# Mutations in a nanobody designed against ribosomal protein uL22

The target was large ribosomal subunit protein uL22: MTVVTRRRHLDQSKTAYAKAAALKTSPQKLGLVVDLIKGMDINQAFMQLQFSKKRIAREVSKVLNSAVSNAENNHNLDIDRLFVSEVLVGKAFTLKRFHARARGRAGKIFKPFSKMTIFVSERG

The starting nanobody, numbered sequentially along its chain, was: EVQLVESGGGLVQPGGSLRLSCAASGFKFFPRIMSWVRQAPGKGLEWVATIDVLMWEIYYVDSVKGRFTISRDNAKKSLYLQMNSLRAEDTAVYYCARTRNLKGPEYFLEKIDHRGQGTLVTVSS

This is the structural model for those sequences.
Amino acid sequence: MTVVTRRRHLDQSKTAYAKAAALKTSPQKLGLVVDLIKGMDINQAFMQLQFSKKRIAREVSKVLNSAVSNAENNHNLDIDRLFVSEVLVGKAFTLKRFHARARGRAGKIFKPFSKMTIFVSERG
Amino acid sequence: EVQLVESGGGLVQPGGSLRLSCAASGFKFFPRIMSWVRQAPGKGLEWVATIDVLMWEIYYVDSVKGRFTISRDNAKKSLYLQMNSLRAEDTAVYYCARTRNLKGPEYFLEKIDHRGQGTLVTVSS
């Protein structure tokens, strides 16, 4: 199963999307937030993100808002009928940081970044 | 059907205060972007304030900054405008408006897709 195969099931005339190239979180942590909103009407998805205690939920909300704006302004879709039809999550890159710890010892800190695409579609 | 019903207008002396309310129905209020616009007698429509709750962004026209406060209550599907330190130049019909999801503040009037009937605010000695 590939991403292309799944996207072929979406009605492109009733679908818009938005991307984020570098979200400061691991793909695993991002996936947990994304799974909450897949399939939801966009108003319910925003509400879930607004009440989430996860730091990245605010960034996910920004990407969702961009997808909704594209839907309304570039595709003339009805916001009241939009739902989160698909979300793609992947690894973007990982930053390695060097931090001093105890005297004479050093440690590495890994900061993963993820990429994400949110698709919104009109129901029916 | 989309309905926006304004209330709270009236006659007030310069320096006074009024609180305008707008009741929304017929659409999913959250997360729509909402605005107040006004029309002074014999003049065109002027954008006053916009609230985008998803982006935590609130915008005001310069002439009302520090005097007016826009707010909303999503549970009550209501939009508010608290107007303090009112001046004669604030005399206008005030309209509650729903705006399309915008790419920036410079196009707010062009992005209005629905507005109510308005409520008259008169600031006079």
């Amino acid at each position: 199963m590939t991403v292309v195969t799944r996207r072929r099931h979406l009605d492109q005339s009733k679908t818009a999307y938005a991307k984020a190239a570098a979200l400061k979180t691991s793909p695993q942590k991002l996936g947990l937030v994304v799974d909450l909103i897949k399939g939801m009407d966009i108003n319910q998805a925003f509400m879930q993100l607004q009440f989430s205690k996860k730091r990245i939920a605010r960034e996910v909300s920004k990407v969702l808002n961009s997808a909704v704006s594209n839907a309304e302004n570039n595709h003339n879709l009805d916001i009241d009928r939009l739902f989160v039809s698909e979300v793609l999550v992947g690894k973007a890159f990982t930053l390695k940081r060097f931090h001093a710890r105890a005297r004479g010892r050093a440690g590495k800190i890994f900061k993963p970044f993820s990429k994400m695409t949110i698709f919104v579609s009109e129901r029916g | 059907e989309v309905q926006l019903v304004e209330s709270g207008g009236g006659l007030v002396q310069p320096g006074g205060s009024l609180r305008l309310s707008c009741a929304a129905s017929g659409f999913k209020f959250f997360p729509r972007i909402m605005s107040w616009v006004r029309q002074a007698p014999g003049k065109g429509l002027e954008w006053v304030a916009t609230i985008d709750v998803l982006m935590w962004e609130i915008y005001y026209v310069d002439s009302v900054k520090g005097r007016f406060t826009i707010s909303r209550d999503n549970a009550k599907k209501s939009l508010y405008l608290q107007m303090n330190s009112l001046r004669a130049e604030d005399t206008a019909v005030y309209y509650c408006a729903r705006t399309r999801n915008l790419k920036g503040p410079e196009y707010f009037l062009e992005k209005i897709d629905h507005r109510g009937q308005g409520t008259l605010v008169t600031v006079s000695s």

All structures and binding outcomes described here were computed, not measured.

1. The binder was changed by K28L, and a large impairment of binding was predicted. In the starting design, Lys28 of the binder's CDR1 loop formed a salt bridge with target Asp41, lay against target Asn43 and Asp80, and donated a hydrogen bond to the backbone of Asp80. Leucine offered a hydrocarbon surface but no charge, and its side chain could not form hydrogen bonds. The variant could not be placed on the target with confidence, so it was unclear whether the lost polar contacts or the new shape mattered more. The starting design was retained.

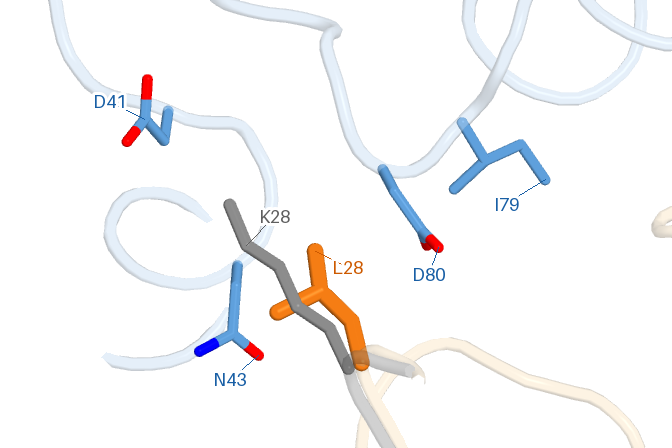
The K28L mutation, with the old side chain in gray, the new one in orange, and target Asp41, Asn43, Ile79 and Asp80 in blue. In every panel, a dashed line is a polar contact in that particular model; the text counts only contacts that most of the models share.

2. The variant carrying K28H and K103Y was predicted to be a much weaker binder than the best design so far. Histidine, shorter than lysine and mostly uncharged at neutral pH, was unlikely to reproduce the salt bridge from binder position 28 to target Asp41. Binder Lys103, in CDR3, had made no lasting contact with the target. Position 28 was therefore the more obvious suspect, but no reliable complex was obtained and neither mutation was tested alone. Both were discarded.

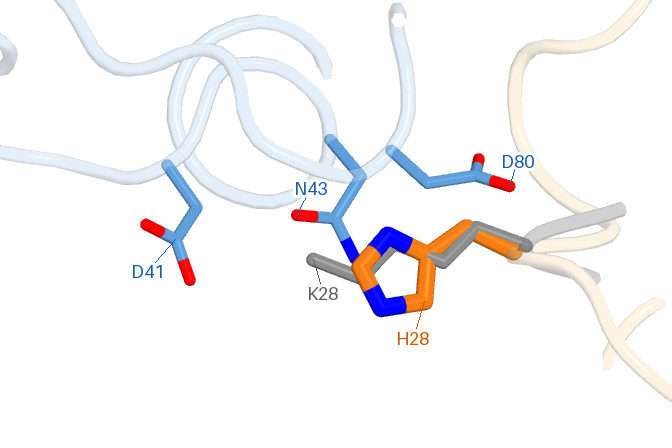
The K28H mutation beside target Asp41, Asn43 and Asp80.

3. When the binder underwent L54I, its complex with the target was expected to form more readily. Leu54, in the binder's CDR2, had rested against the aromatic ring of target Phe46. Ile54 kept that contact and also reached target Asn65. Leucine and isoleucine have the same composition, but isoleucine branches at the beta carbon, next to the backbone. The gain thus probably came from a better fit of the same nonpolar bulk against these helical residues of the target. L54I was carried forward.

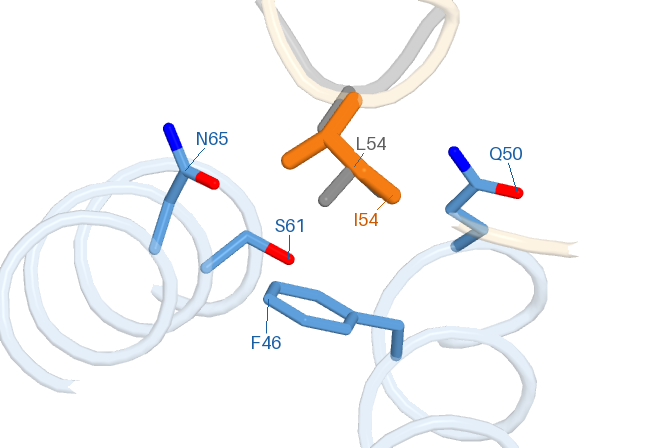
The L54I mutation among target Phe46, Gln50, Ser61 and Asn65.

4. The mutation D113R was introduced, and what followed was a severe loss of predicted binding. Asp113, in the binder's CDR3, had sat close to target Glu72, another negative charge, so a positive side chain might have seemed a natural improvement. Arg113, however, only grazed Glu72. Elsewhere, binder Arg98 gained a salt bridge with target Asp80, while binder Pro31 lost its contact with target Ile42. These shifts suggested a disturbance extending beyond the mutated site, although they did not readily explain the size of the loss. Asp113 was kept.

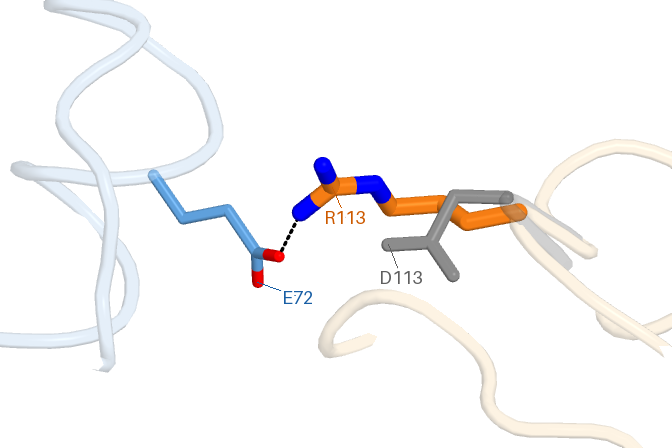
The D113R mutation and target Glu72.

5. The variant combining F30V and P31V was modelled as a far weaker binder than the best design so far. In the binder's CDR1, Phe30 had covered target Phe46, Met47 and Gln50, while Pro31 had fitted against target Ile42, Asn43 and Phe46. With valine at both sites, no dependable binding arrangement emerged. Valine preserved nonpolar character but supplied neither the broad ring of phenylalanine nor the backbone restraint of proline. Either loss could have spoiled the fit to this largely hydrophobic patch, and neither mutation was retained.

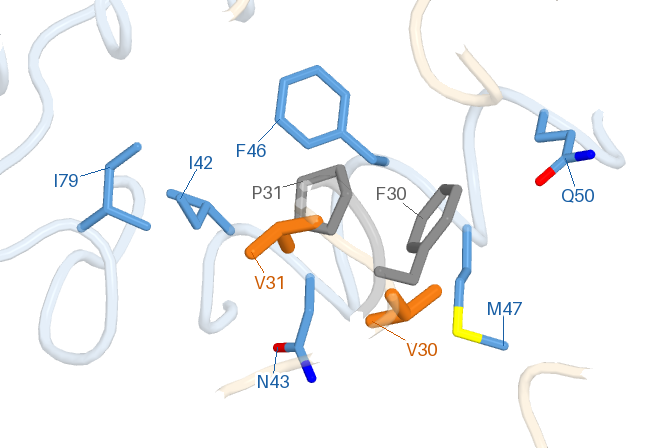
The F30V and P31V mutations with target Ile42, Asn43, Phe46, Met47, Gln50 and Ile79.

6. With N101R in the binder, the complex was predicted to form about as readily as before. Asn101, in the binder's CDR3, had formed a hydrogen bond with target Asn65 and lain against target Ser69, while its backbone made hydrogen bonds to target Ser69, Glu72 and Asn73. Arg101 preserved all of these and added contact with target Val68. Much of this network depended on the main chain, which may explain why a much longer polar side chain was tolerated. The added contact brought no clear benefit, and Asn101 stayed.

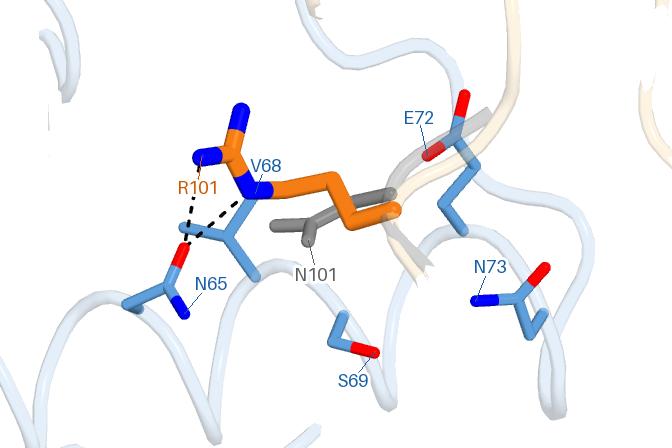
The N101R mutation alongside target Asn65, Val68, Ser69, Glu72 and Asn73.

7. The binder was altered by K28Y, and the computed result was impaired binding. Like the lysine it replaced, binder Tyr28 lay against target Asn43 and Asp80 and used its own backbone to form a hydrogen bond with Asp80. The salt bridge with target Asp41, however, became a hydrogen bond, and the bond to the backbone of Asp80 disappeared. The bulky ring could evidently be accommodated, but it seemed to offer too little in return for the interactions it displaced. The mutation was dropped.

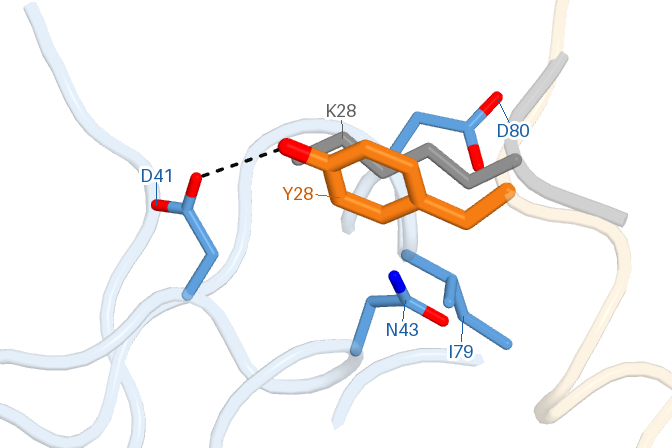
The K28Y mutation near target Asp41, Asn43, Ile79 and Asp80.

8. The F27M variant was predicted to bind much more weakly than the best design so far. Phe27, in the binder's CDR1, had made only glancing contact with target Asp80, yet with methionine there the nanobody had no well-defined position on the target. Direct contacts did not account for this result. One possibility was that the rigid aromatic ring supported the shape of CDR1, holding its neighbours in place in a way that a flexible chain could not. Phe27 was retained.

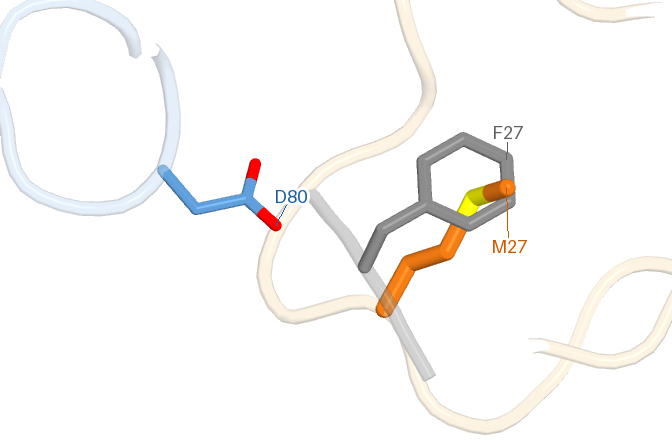
The F27M mutation near target Asp80, with the variant superimposed on the earlier design's pose.

9. When the binder received K28I and W56S together, its complex was expected to form more readily. Binder Ile28 still lay against target Asn43 and Asp80, and its backbone kept the hydrogen bond to Asp80, but lysine's salt bridge with target Asp41 and its bond to the Asp80 backbone were gone. In the binder's CDR2, Trp56 had leaned on target Arg58, whereas Ser56 made no persistent contact. Binder Pro31 also lost touch with target Asn43. These losses did not explain the improvement, and neither mutation could be credited separately. The salt bridge was dispensable in this combination, so the earlier results at position 28 may have reflected side-chain shape, or W56S may have offset a cost here. Both mutations joined L54I in the best design so far.

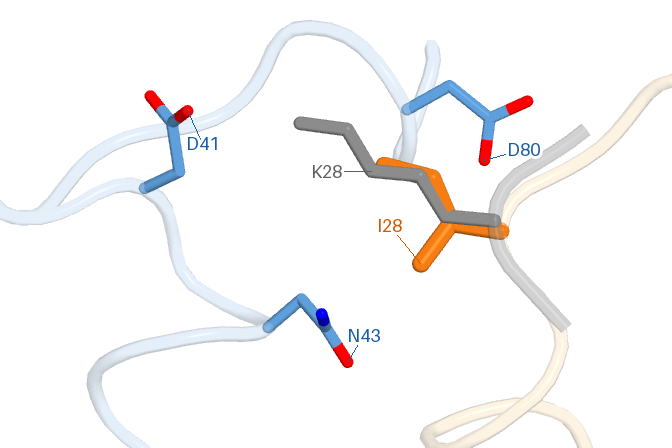
The K28I mutation beside target Asp41, Asn43 and Asp80.

10. The updated binder was changed by N101R, with essentially no net effect on predicted binding. Binder Arg101 again kept the hydrogen bond to target Asn65, the contact with Ser69, and the main-chain bonds to Ser69, Glu72 and Asn73. This time it reached target Ile79 as well as Val68, while binder Ile54 lost its contact with target Asn65. The gains and the loss may have cancelled, although the similar result in variant 6 suggested that arginine's extra reach was simply worth little. Asn101 was again kept.

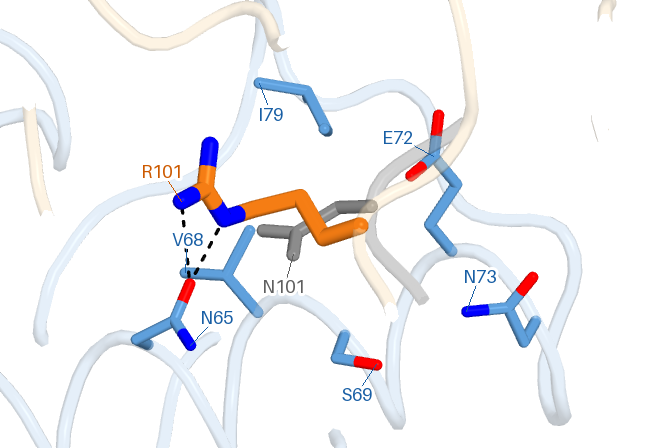
The N101R mutation among target Asn65, Val68, Ser69, Glu72, Asn73 and Ile79.

11. The variant bearing R32S and I54V was computed to be a far weaker binder than the best design so far. Arg32, in the binder's CDR1, had formed salt bridges with target Glu72 and Asp80 while lying along target Ile79. Serine had neither the length nor the charge to do the same. At binder position 54, valine retained beta branching but removed a carbon from the side chain that had met target Phe46 and Asn65. No trustworthy complex was obtained, and the damage could not be divided between the mutations. Both were set aside.

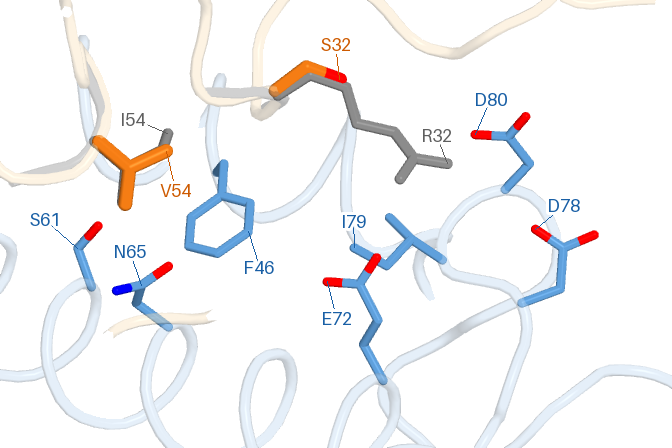
The R32S and I54V mutations, overlaid on the earlier design's pose, with target Phe46, Ser61, Asn65, Glu72, Asp78, Ile79 and Asp80.

12. Once the binder underwent F27H, its complex was predicted to form much less readily. The variant could not be positioned reliably, and the marginal contact between binder Phe27 and target Asp80 again offered little explanation. Histidine kept a flat ring but was smaller and more polar, whereas methionine in variant 8 had kept hydrophobicity without a ring. Together, the results suggested that this position needed a large, nonpolar aromatic group, perhaps to brace the loop. Phe27 remained in place.

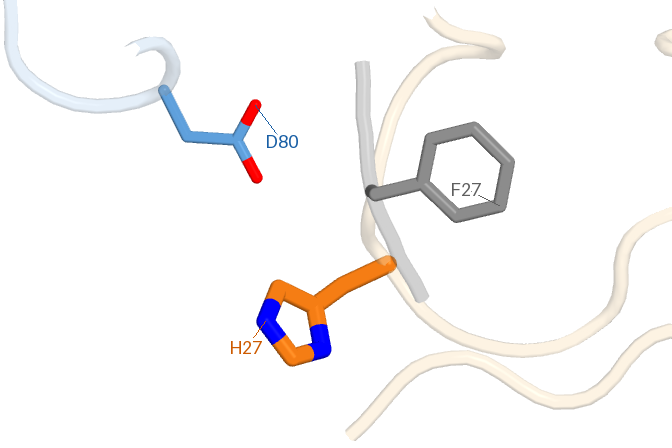
The F27H mutation near target Asp80, with the variant superimposed on the earlier design's pose.

13. The mutation I54N was made in the binder, and modelled binding fell sharply. Binder Ile54 had fitted against target Phe46 and Asn65, but the asparagine variant yielded no convincing complex. An amide could in principle have formed a hydrogen bond with Asn65. It was a poorer partner for the ring of Phe46, however, and burying a polar group costs energy unless its bonds to water are replaced. The loss of nonpolar packing was a likely cause, and Ile54 was kept.

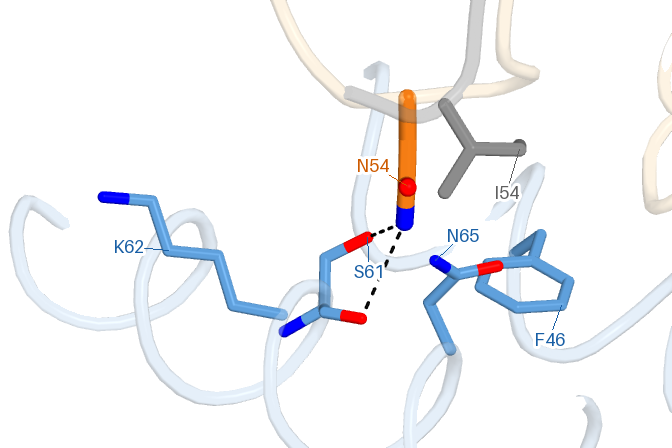
The I54N mutation with target Phe46, Ser61, Lys62 and Asn65.

14. The I54T variant was predicted to be a much weaker binder than the best design so far. Threonine shared isoleucine's beta branch, but it was shorter and brought a hydroxyl group to the binder site facing target Phe46 and Asn65. The variant's placement on the target was uncertain, so its contacts could not be assigned. Taken with the leucine and asparagine results, this suggested that branching alone was insufficient and that position 54 also needed nonpolar bulk. The mutation was not adopted.

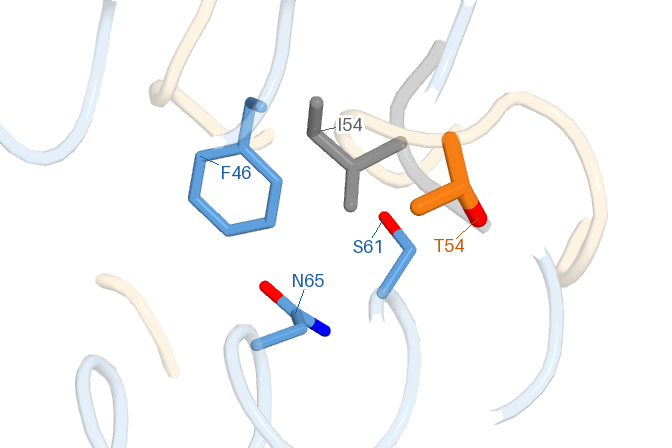
The I54T mutation with target Phe46, Ser61 and Asn65.

15. With F30W and L102H in the binder, the complex was expected to form far less readily. In the best design so far, binder Phe30 touched target Asn43, Phe46, Met47 and Gln50, whereas the larger Trp30 retained only Phe46 and Met47. In the binder's CDR3, Leu102 had rested on target Asn73, but His102 merely brushed target Ser69 and Asn73. Binder Pro31 regained contact with target Asn43, and the backbone of binder Ile28 lost its hydrogen bond to target Asp80. The larger ring may have displaced CDR1, but the histidine could also have contributed. Neither mutation was kept.

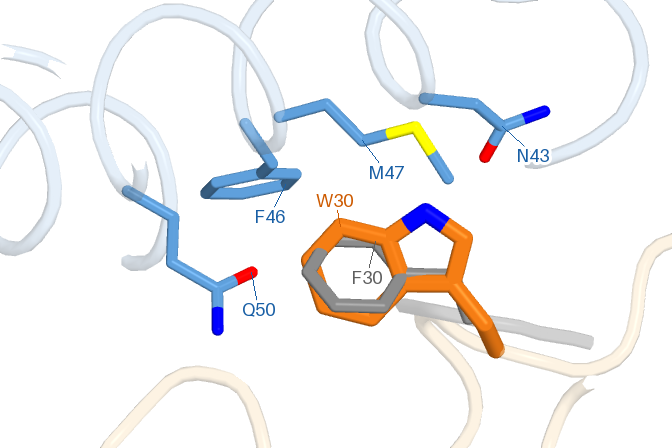
The F30W mutation against target Asn43, Phe46, Met47 and Gln50.

16. The binder was changed by L102V, and enhanced binding was predicted. Where binder Leu102 had lain against target Asn73, the shorter Val102 scarcely reached it, so the contacts did not explain the gain. A compact, beta-branched residue may have restricted CDR3 to a favorable shape next to the hydrogen-bonding backbone of binder Asn101. The result also suggested that reduced contact with Asn73 was not in itself the cause of the decline in variant 15. L102V was carried forward.

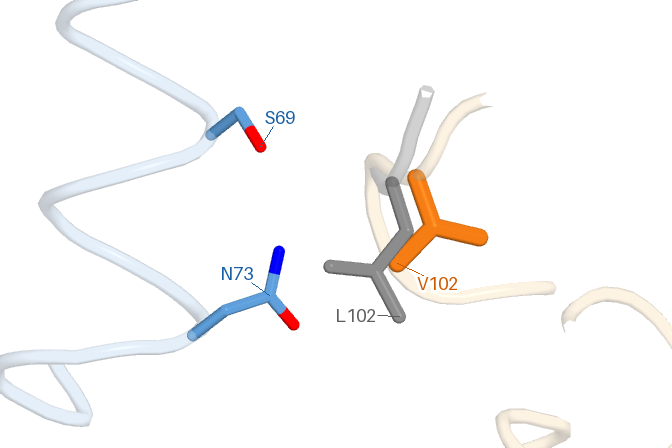
The L102V mutation beside target Ser69 and Asn73.

17. The R32V variant was modelled as a far weaker binder than the best design so far. Binder Arg32 had by then formed salt bridges with target Glu72, Asp78 and Asp80, while still lying along target Ile79. Valine was short and uncharged, and the variant had no reliable bound arrangement. Unlike variant 11, this one isolated position 32, supporting the inference that the target's acidic cluster called for a long, positively charged partner. Arg32 was retained.

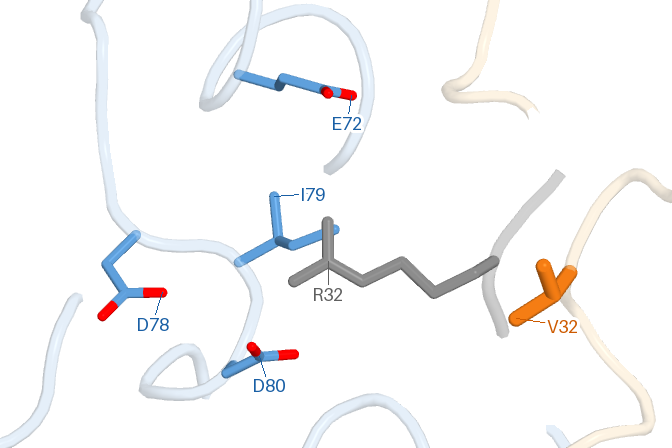
The R32V mutation with target Glu72, Asp78, Ile79 and Asp80.

The best design overall carried K28I, L54I, W56S and L102V. Its interface was modelled with confidence, and its predicted binding was far better than that of the starting nanobody.

Its sequence was: EVQLVESGGGLVQPGGSLRLSCAASGFIFFPRIMSWVRQAPGKGLEWVATIDVIMSEIYYVDSVKGRFTISRDNAKKSLYLQMNSLRAEDTAVYYCARTRNVKGPEYFLEKIDHRGQGTLVTVSS

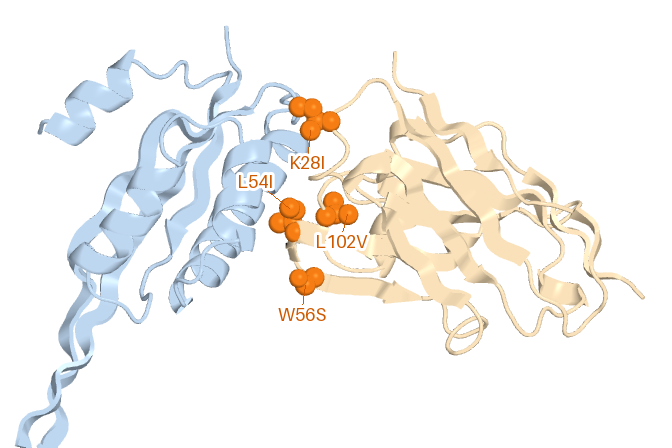
The whole final complex, with the target in pale blue, the binder in pale orange, and the side chains that differ from the start as orange spheres.

The predictions favored a binder that matched both a hydrophobic patch around target Phe46 and an acidic cluster of target Glu72, Asp78 and Asp80. The patch was served by closely fitting nonpolar side chains on the binder: phenylalanine at 30, proline at 31 and isoleucine at 54. The cluster was served by arginine at 32. Binder Asn101 added hydrogen bonds along the target helix from Asn65 to Asn73, largely through its backbone, and arginine did about as well there. Binder Met55 met target Arg58, Lys62 and Asn65, and binder Arg100 met target Glu72, although neither position was varied.

Around this core of the binder, the predictions favored phenylalanine at 27, valine at 102, and isoleucine at 28 when paired with serine at 56. They argued against polar residues at 54, short uncharged residues at 32, methionine or histidine at 27, leucine or tyrosine at 28, and arginine at 113, despite the nearby negative charge on the target. Both smaller and larger residues at 30 fared poorly, though only in combination with other mutations. Overall, predicted binding appeared to depend more on side-chain shape and suitable chemistry than on simply adding contacts.